# Nanobody variants against bacterial Ribonuclease 3

Target, bacterial Ribonuclease 3: MPGKNRALLHMLSQLRIKMGDIEHISIALTHPSYYVDDRVKARLNQRLEFLGDAVIDLTISEYLFRHYPEADEGTLTILKSNIVSKTKLARCGRKIGLEGTIRVGKSVRSKGGINDRIIAQIFESLTGAIFLSYGLGKASDYVLYSLKDEIAQVRNKCLAELEPRGTLQMLVERKYGEKPKYITVKTDDNMFISEVFVADRCMGKARGNSKKEAEKLAAKGALTKLSYEGL

Starting nanobody, numbered sequentially along the chain: ELQLVESGGGLVQAGGSLTVSCAASGFTLLPFAIGWSRQAPGKERELVAAIIVHVIILYADTVKGRFTISRDNAKNTLYLQMNSLKPEDTAMYYCAKLDLGKLGLFDYWGQGTQVTVSG

Here is the predicted structure of the unmutated complex.
């Protein structure tokens, strides 16, 4: 619609909107697979992703620093990992409607369409475009708005619930000078049973659908038992 | 079906205030530009306020300091608070949505709501 596009440009100029800033946002919303013969735009999308990753990390790190003044660096690192993981960014991107606006090429469409990796990448590239065009303050506002539910989840849960294996290791190393030891076996029904030992004592035992889940649940049990013992 | 329904227009004296609203049927539109345009009789449509990617708020010079755009994402509703109204603000007010991923491929305009400033 050439006439519609010209009318849009005229209306945007009335707000002093730079067309280059809008084009950066459009490129950020367009996966590199879309640009079959335009390597410049595909590269710019990827460079915006690189930039956006740094902005997200800085924004969430500053937020956690200010809101959790009693938390040590290890705790802050664990809290951040539960807000800005690739899975969380993808979930966030779906909640704010990015999936419906992302452009992808035929190769992505033929492989089942937009997946979590693409959504997370586009969340990052869009953040980079906002930073480049409107500065850190606006990019940080966008990040905090977009991840508000993930931030609230961290605020509503204790560290032991979120990262029981890491929490247990920190406590055991501090008190006993050694790491907890996991013994995990696969059962006849394709489940896993994990036992965790602290100072040669079994402190937790749990069953899970995977080795990782069984060990997580065993660590959670050990944390409860050590808490009762005054650790 | 996508719809934009404007409301809240009316007659107001110069210097007065009025809030117009726009209810949208659809998804949260964070990557879109959404805003208010207006058209007086015999004049071209002009964009007076916009929110870009939720966090970037822009105003035309003619309304800056007097108008405030906002949105309620839970209600998918856009607002324009208009203060210190002038006769020159008399127009039909429209809300609009633009898909920034497609860079102006689609415009969605509602039926509009009339604001008339007397005096």
């Amino acid at each position: 619609m050439p006439g519609k596009n010209r009318a849009l440009l005229h209306m945007l100029s009335q707000l002093r909107i730079k067309m280059g800033d809008i084009e950066h946002i459009s490129i950020a919303l367009t996966h590199p697979s879309y640009y079959v013969d335009d390597r410049v735009k595909a590269r710019l999308n990827q460079r915006l992703e690189f930039l956006g990753d740094a902005v997200i990390d800085l924004t969430i790190s500053e937020y956690l620093f200010r809101h959790y003044p009693e938390a040590d660096e290890g705790t802050l690192t664990i809290l951040k990992s539960n807000i800005v993981s690739k899975t969380k960014l993808a979930r966030c991107g779906r909640k704010i409607g990015l999936e419906g606006t992302i452009r992808v090429g035929k190769s992505v469409r033929s492989k089942g369409g937009i997946n979590d990796r693409i959504i997370a990448q586009i969340f990052e590239s869009l953040t980079g475009a906002i930073f480049l065009s409107y500065g850190l303050g606006k990019a940080s506002d966008y990040v905090l708005y977009s991840l508000k539910d993930e931030i609230a989840q961290v605020r509503n849960k204790c560290l032991a619930e979120l990262e029981p294996r890491g929490t247990l290791q920190m406590l055991v190393e501090r008190k006993y000078g050694e790491k907890p030891k996991y013994i995990t076996v696969k059962t006849d029904d394709n489940m896993f049973i994990s036992e965790v030992f602290v100072a040669d004592r079994c402190m937790g035992k749990a069953r899970g659908n995977s080795k990782k889940e069984a060990e997580k649940l065993a660590a959670k049990g050990a944390l409860t038992k050590l808490s009762y013992e005054g650790l | 079906e996508l719809q934009l329904v404007e409301s809240g227009g009316g007659l107001v004296q110069a210097g007065g205030s009025l809030t117009v609203s726009c209810a949208a049927s659809g998804f949260t539109l964070l990557p879109f530009a959404i805003g208010w345009s207006r058209q007086a009789p015999g004049k071209e449509r002009e964009l007076v306020a916009a929110i870009i990617v939720h966090v970037i708020i822009l105003y035309a010079d003619t309304v800056k300091g007097r108008f405030t755009i906002s949105r309620d994402n839970a209600k998918n509703t856009l607002y324009l608070q208009m203060n210190s109204l002038k006769p020159e603000d008399t127009a039909m007010y429209y809300c609009a949505k633009l898909d920034l991923g497609k860079l102006g491929l689609f415009d969605y305009w509602g039926q509009g709501t009339q604001v008339t400033v007397s005096g």

All structures and outcomes came from comparing computed predictions, and none was measured.

## 1. Ile56Met

The binder with Ile56Met was a far weaker predicted hit than the starting design, which remained the running best. In CDR2, Ile56 had rested against target Tyr134, whereas the variant could not be placed reliably. A flexible methionine may have been a poor substitute for a compact, branched side chain.

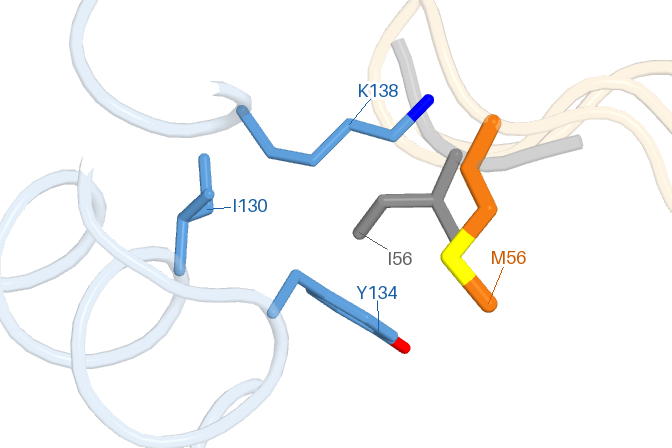
Ile56Met beside target Ile130, Tyr134 and Lys138, with the old side chain gray, the new one orange and target residues blue. The close-ups each come from a single predicted structure, whose polar contacts are dashed; the text follows the consensus of the predictions, so the two can differ.

## 2. Leu100His

The binder bearing Leu100His was predicted to stick far worse than the running best. Leu100 in CDR3 had lain against target Ile22 and Ile25. The variant had no dependable binding position, but polar histidine plausibly suited this aliphatic patch poorly.

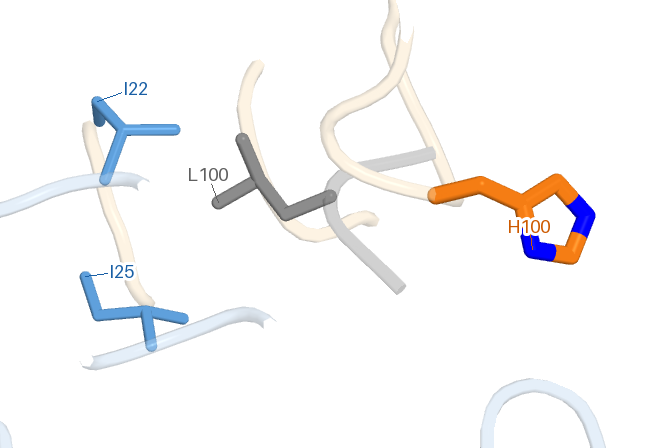
Leu100His laid onto the earlier design's pose, near target Ile22 and Ile25.

## 3. Gly101Ala

Following Gly101Ala, the complex showed improved predicted binding, and this variant became the running best. The CDR3 residue kept its backbone hydrogen bond to target Arg103, added one to target Ser26, and nestled against target Leu29 and Arg103. The methyl group probably filled a small space and may have steadied the loop.

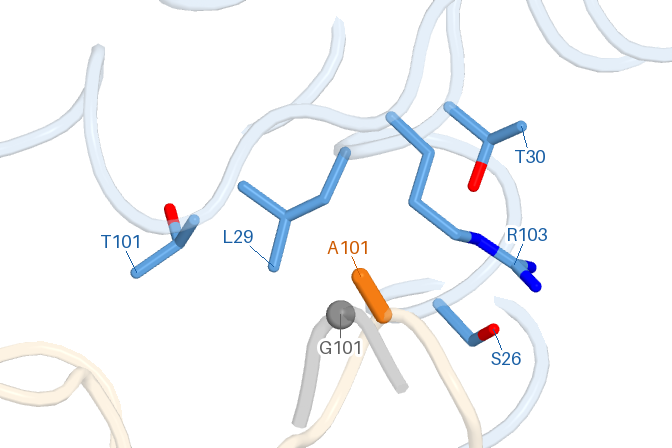
Gly101Ala among target Ser26, Leu29, Thr30, Thr101 and Arg103.

## 4. Ile52Phe

Ile52Phe was likely, relative to the running best, to be highly detrimental to binding. Ile52 in CDR2 had only grazed target Ile17, Ile22 and Ile25. No trustworthy complex emerged with phenylalanine, suggesting that light contact did not mean room for a ring.

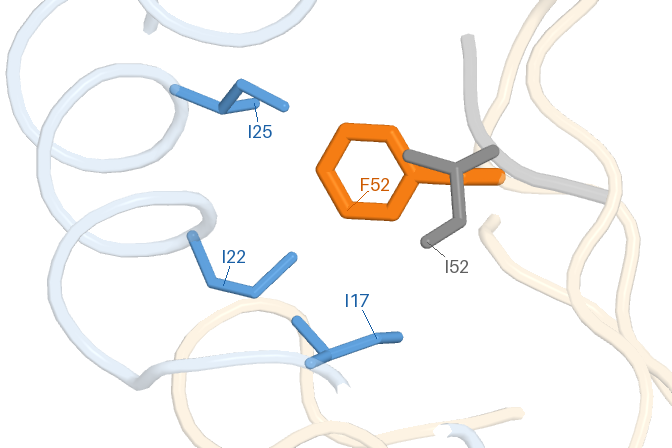
Ile52Phe overlaid on the earlier design's pose, near target Ile17, Ile22 and Ile25.

## 5. Lys102Tyr

For this binder, Lys102Tyr was predicted to hinder binding. Lys102 in CDR3 had skimmed target Ser26 and Arg103, and tyrosine leaned more firmly on that arginine. However, binder Leu30, Val53 and Asp61 lost packing against target Ile96, Ile25 and Arg16, respectively, which may have outweighed the local gain.

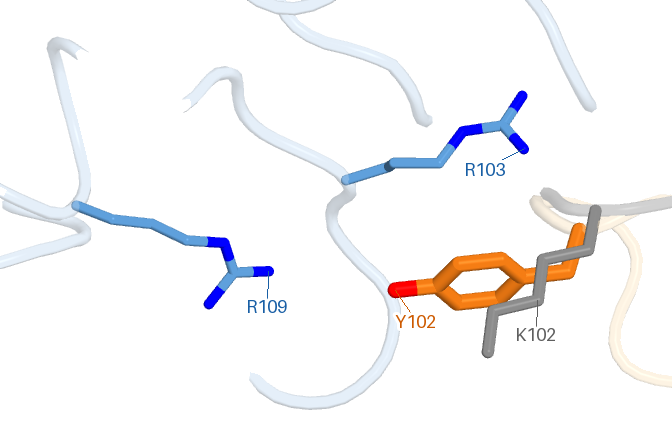
Lys102Tyr beside target Arg103 and Arg109.

## 6. Leu58Val and Ala101Val

With Leu58Val and Ala101Val, the binder was a weaker predicted hit than the running best. Val58 in CDR2 still met target Leu15 and Ile17, and binder Val101 kept alanine's hydrogen bonds and packing partners. Binder Phe32 gained target Leu29, while binder Leu30 lost target Ile96. These contacts did not explain the decline or single out either replacement.

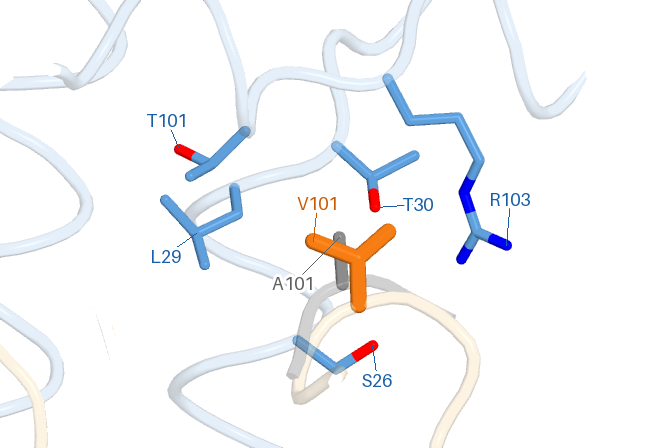
Ala101Val among target Ser26, Leu29, Thr30, Thr101 and Arg103.

## 7. Ile56Ala and Tyr59Leu

The binder bearing Ile56Ala and Tyr59Leu, both in CDR2, was expected to stick far worse than the running best. Ile56 had contacted target Tyr134 and Lys138, while Tyr59 had only brushed target Leu15. The variant's placement was uncertain. Losing isoleucine's bulk was a plausible cause, though neither replacement was tested alone.

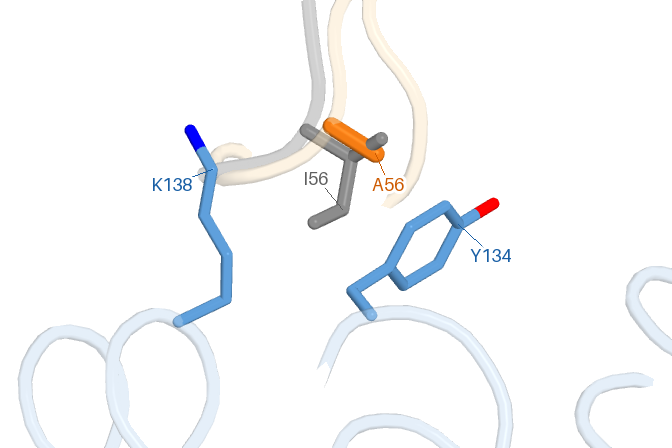
Ile56Ala beside target Tyr134 and Lys138.

## 8. Tyr59Glu and Leu103Asp

Following Tyr59Glu and Leu103Asp, the modelled complex showed impaired binding. Binder position 59 remained marginal to target Leu15. In CDR3, Leu103 had covered target Ile22, Glu23 and Ser26, but aspartate scarcely reached the serine. The binder shifted, and its framework Leu47 lost a backbone hydrogen bond to target Gln14. Replacing nonpolar contact with charge may have contributed.

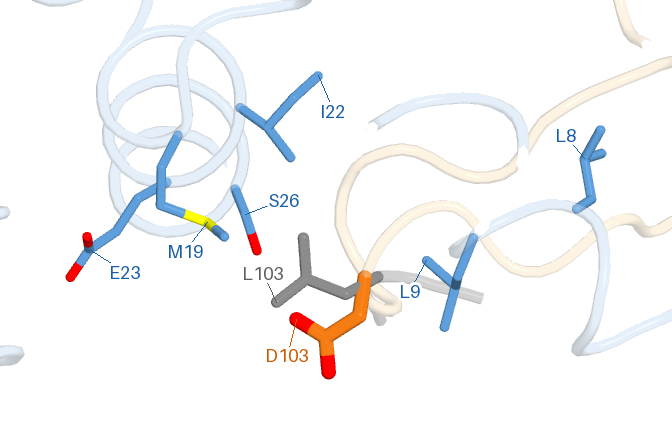
Leu103Asp with target Leu8, Leu9, Met19, Ile22, Glu23 and Ser26.

## 9. Ile56His and Ala101Ser

Together, Ile56His and Ala101Ser were likely to be highly detrimental to binding relative to the running best. Binder Ile56 had sat against target Tyr134 and Lys138, and binder Ala101 against target Leu29 and Arg103. The new contacts could not be read reliably. The result fitted a preference for isoleucine at 56, without excluding a cost from serine.

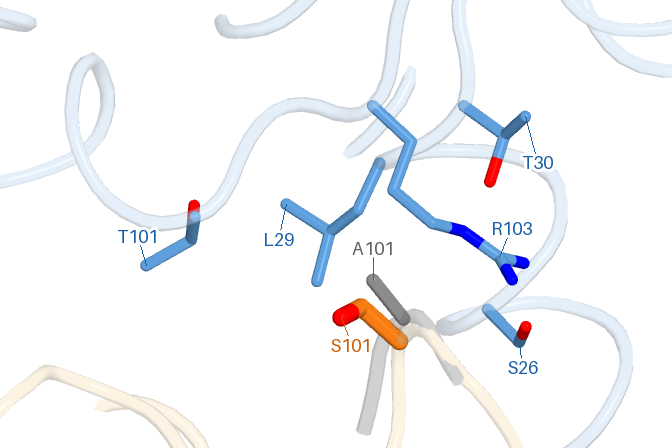
Ala101Ser among target Ser26, Leu29, Thr30, Thr101 and Arg103.

## 10. Val53Ile

For this binder, Val53Ile hindered predicted binding. The CDR2 residue kept target Ile25 and Leu126 as partners but exchanged target Ile130 for Tyr142. Both side chains were hydrophobic and branched, so the cost probably came from size and fit.

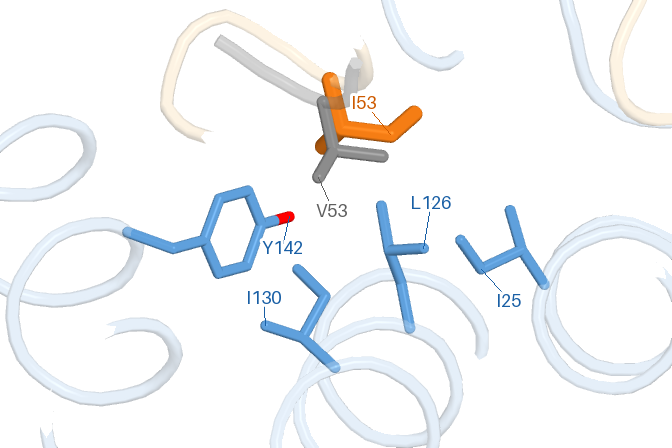
Val53Ile with target Ile25, Leu126, Ile130 and Tyr142.

## 11. Phe32Leu

The binder with Phe32Leu was a stronger predicted hit and became the running best, with Ala101 retained. Phe32 in CDR1 had rested on target Thr101, whereas leucine also reached target Gly97 and Leu98. Binder His54 gained a hydrogen bond to target Tyr145, although some packing elsewhere was lost. The smaller, nonplanar side chain apparently fitted this surface more closely.

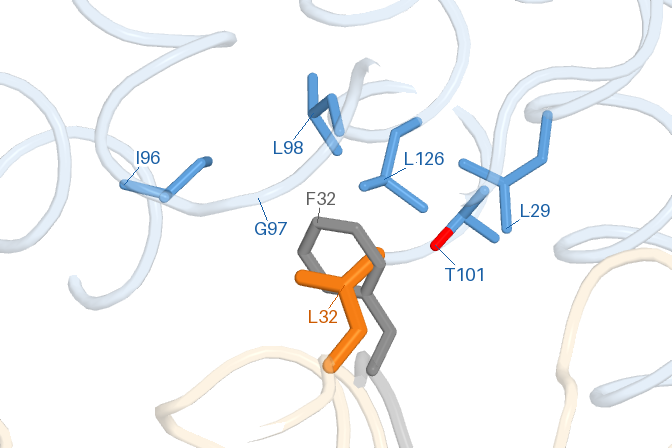
Phe32Leu among target Leu29, Ile96, Gly97, Leu98, Thr101 and Leu126.

## 12. Leu58Asn and Gly104Leu

The binder bearing Leu58Asn and Gly104Leu was predicted to stick better than the running best, and both replacements were carried forward. Binder Asn58 preserved contact with target Leu15 and Ile17 and added a hydrogen bond to that leucine's backbone. In CDR3, position 104 traded a faint contact with target Leu8 for one with target Lys4, while Leu100 gained packing against target Ile22 and a backbone hydrogen bond to target Ser26. Either replacement, or both, could have been responsible.

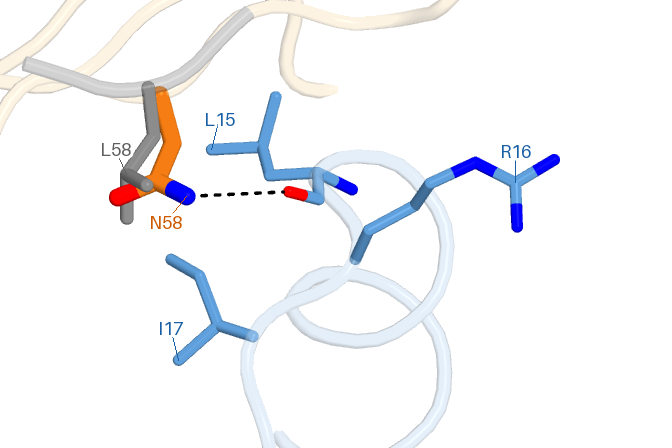
Leu58Asn beside target Leu15, Arg16 and Ile17.

## 13. Ile52Met and Tyr59Leu

Following Ile52Met and Tyr59Leu, predicted binding was severely impaired. Binder Ile52 had lightly touched target Ile17, Ile22 and Ile25, and binder Tyr59 had skirted target Gln14 and Leu15. The variant found no convincing position. Such sparse contacts did not explain the loss, though either residue might have supported the shape of CDR2.

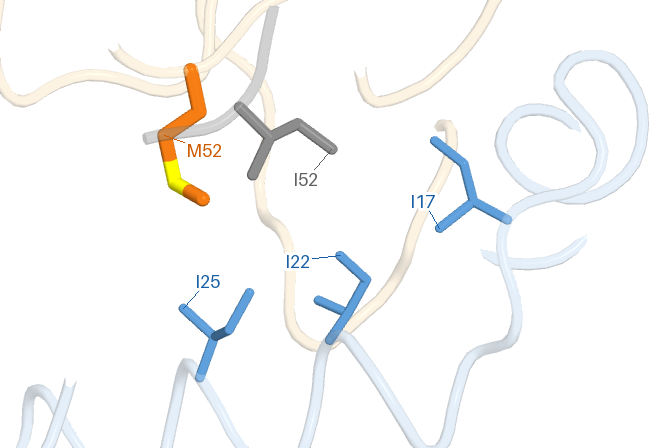
Ile52Met laid onto the earlier design's pose, near target Ile17, Ile22 and Ile25.

## 14. Asn58Asp

Asn58Asp was likely, relative to the running best, to be very damaging to binding. Aspartate still met target Leu15 but lost the hydrogen bond to its backbone and the contact with target Ile17. Binder His54 also lost its bond to target Tyr145, and binder Lys64 approached the similarly charged target Arg16. Asparagine's amide had probably donated a hydrogen bond that a carboxylate could not supply.

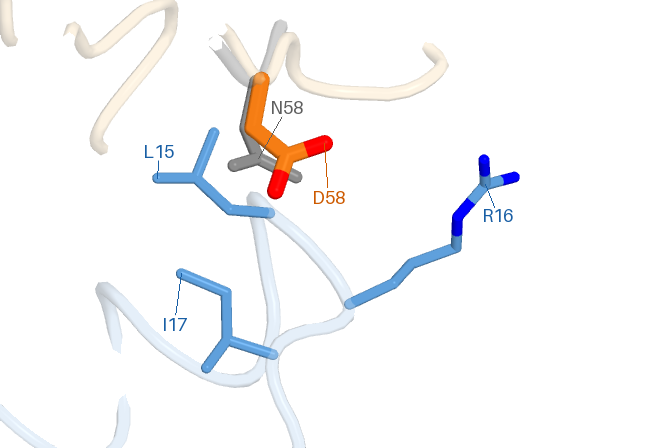
Asn58Asp beside target Leu15, Arg16 and Ile17.

## 15. Leu103Glu

For this binder, Leu103Glu was computed to hinder binding. Leucine had lain across target Met19, Ile22 and Ser26, whereas glutamate only grazed target Leu8. Echoing the aspartate variant, this suggested that the site preferred a nonpolar side chain to an acid.

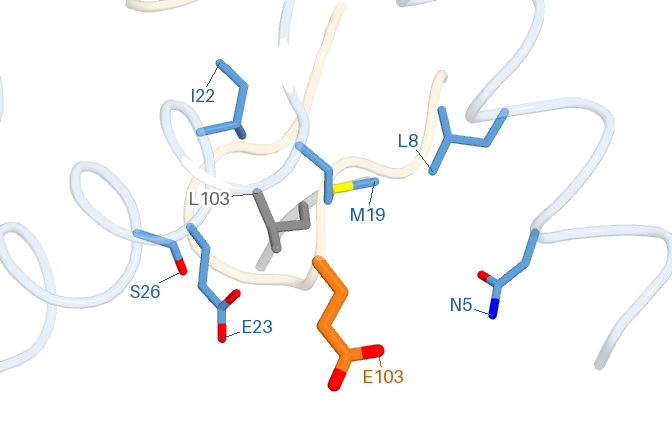
Leu103Glu with target Asn5, Leu8, Met19, Ile22, Glu23 and Ser26.

## 16. Lys102Ala and Leu105Ser

With Lys102Ala and Leu105Ser in CDR3, the binder was a predicted hit comparable to the running best, and neither was kept. Position 102 stayed in slight contact with target Arg103. Ser105 gave up leucine's packing against target Met11 and merely brushed target Leu8. Binder Phe106 took up contact with that methionine, perhaps compensating.

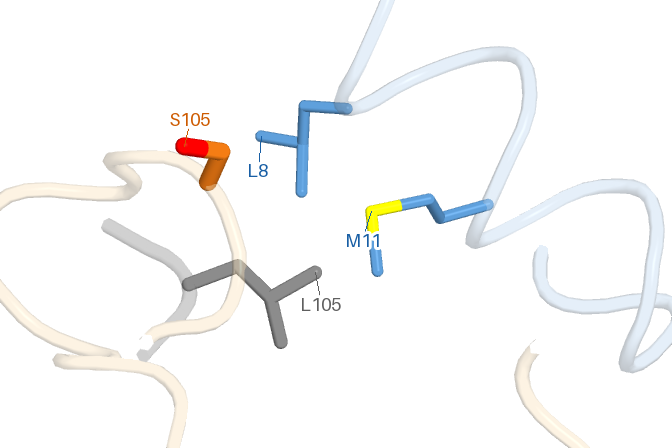
Leu105Ser beside target Leu8 and Met11.

## 17. Leu32Phe

The binder bearing Leu32Phe was predicted to stick far worse than the running best. The restored phenylalanine kept target Thr101 but lost target Leu29, Gly97 and Leu98, and binder His54 lost its hydrogen bond to target Tyr145. Gains elsewhere apparently did not compensate, reinforcing the preference for leucine.

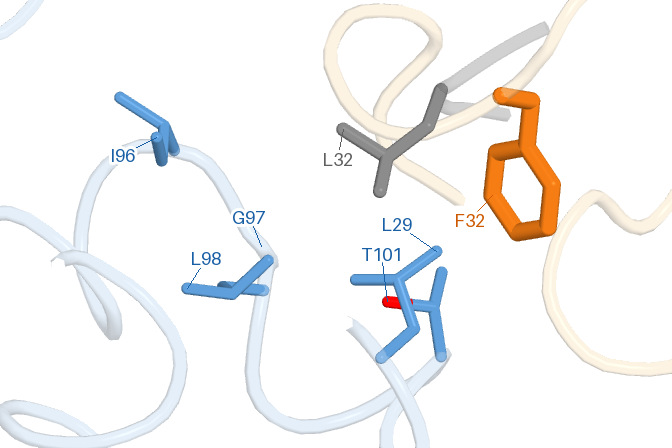
Leu32Phe among target Leu29, Ile96, Gly97, Leu98 and Thr101.

## The overall best design

Variant 12 ranked highest, carrying Phe32Leu, Leu58Asn, Gly101Ala and Gly104Leu. Its interface was confidently modelled, and its predicted binding was far better than that of the start.

Final sequence: ELQLVESGGGLVQAGGSLTVSCAASGFTLLPLAIGWSRQAPGKERELVAAIIVHVIINYADTVKGRFTISRDNAKNTLYLQMNSLKPEDTAMYYCAKLDLAKLLLFDYWGQGTQVTVSG

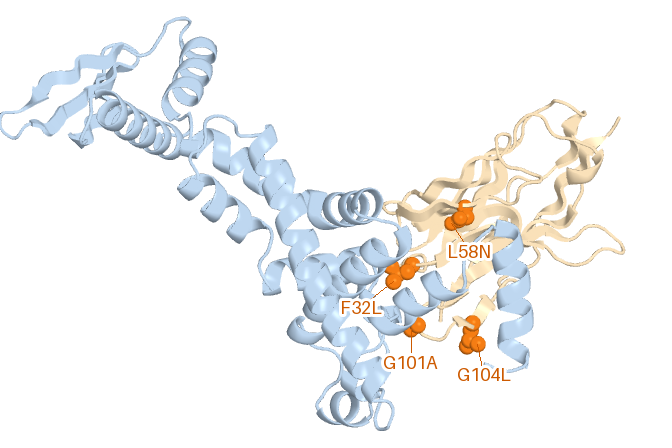
The whole final complex, with the target pale blue, the binder pale orange and side chains that differ from the start as orange spheres.

## What the target wanted from a binder

The predictions favored closely fitted aliphatic side chains on a largely helical target surface. In CDR1 and CDR2, that meant Leu32 against target Leu29, Gly97, Leu98 and Thr101, Val53 against target Leu126 and Ile130, and Ile56 against target Tyr134. In CDR3, it meant Leu100 and Leu103 around target Ile22, with a small Ala101 whose backbone bonded to target Ser26 and Arg103.

At binder position 58, they favored a neutral amide able to bond to the backbone of target Leu15. Other contacts were never varied: binder His54 and Asn73 bonded to target Tyr145, binder Val55 and Leu47 supplied packing and backbone hydrogen bonds, and binder Asp61 formed a salt bridge with target Arg16.

Binder positions 102 and 105 tolerated smaller residues when changed together. The predictions argued against aromatic rings at binder positions 32, 52, 100 and 102, acids at 58 and 103, and extra bulk at 53. Every variant that replaced binder Ile52 or Ile56 ranked far worse, so they favored keeping both, even though Ile52 made little direct contact.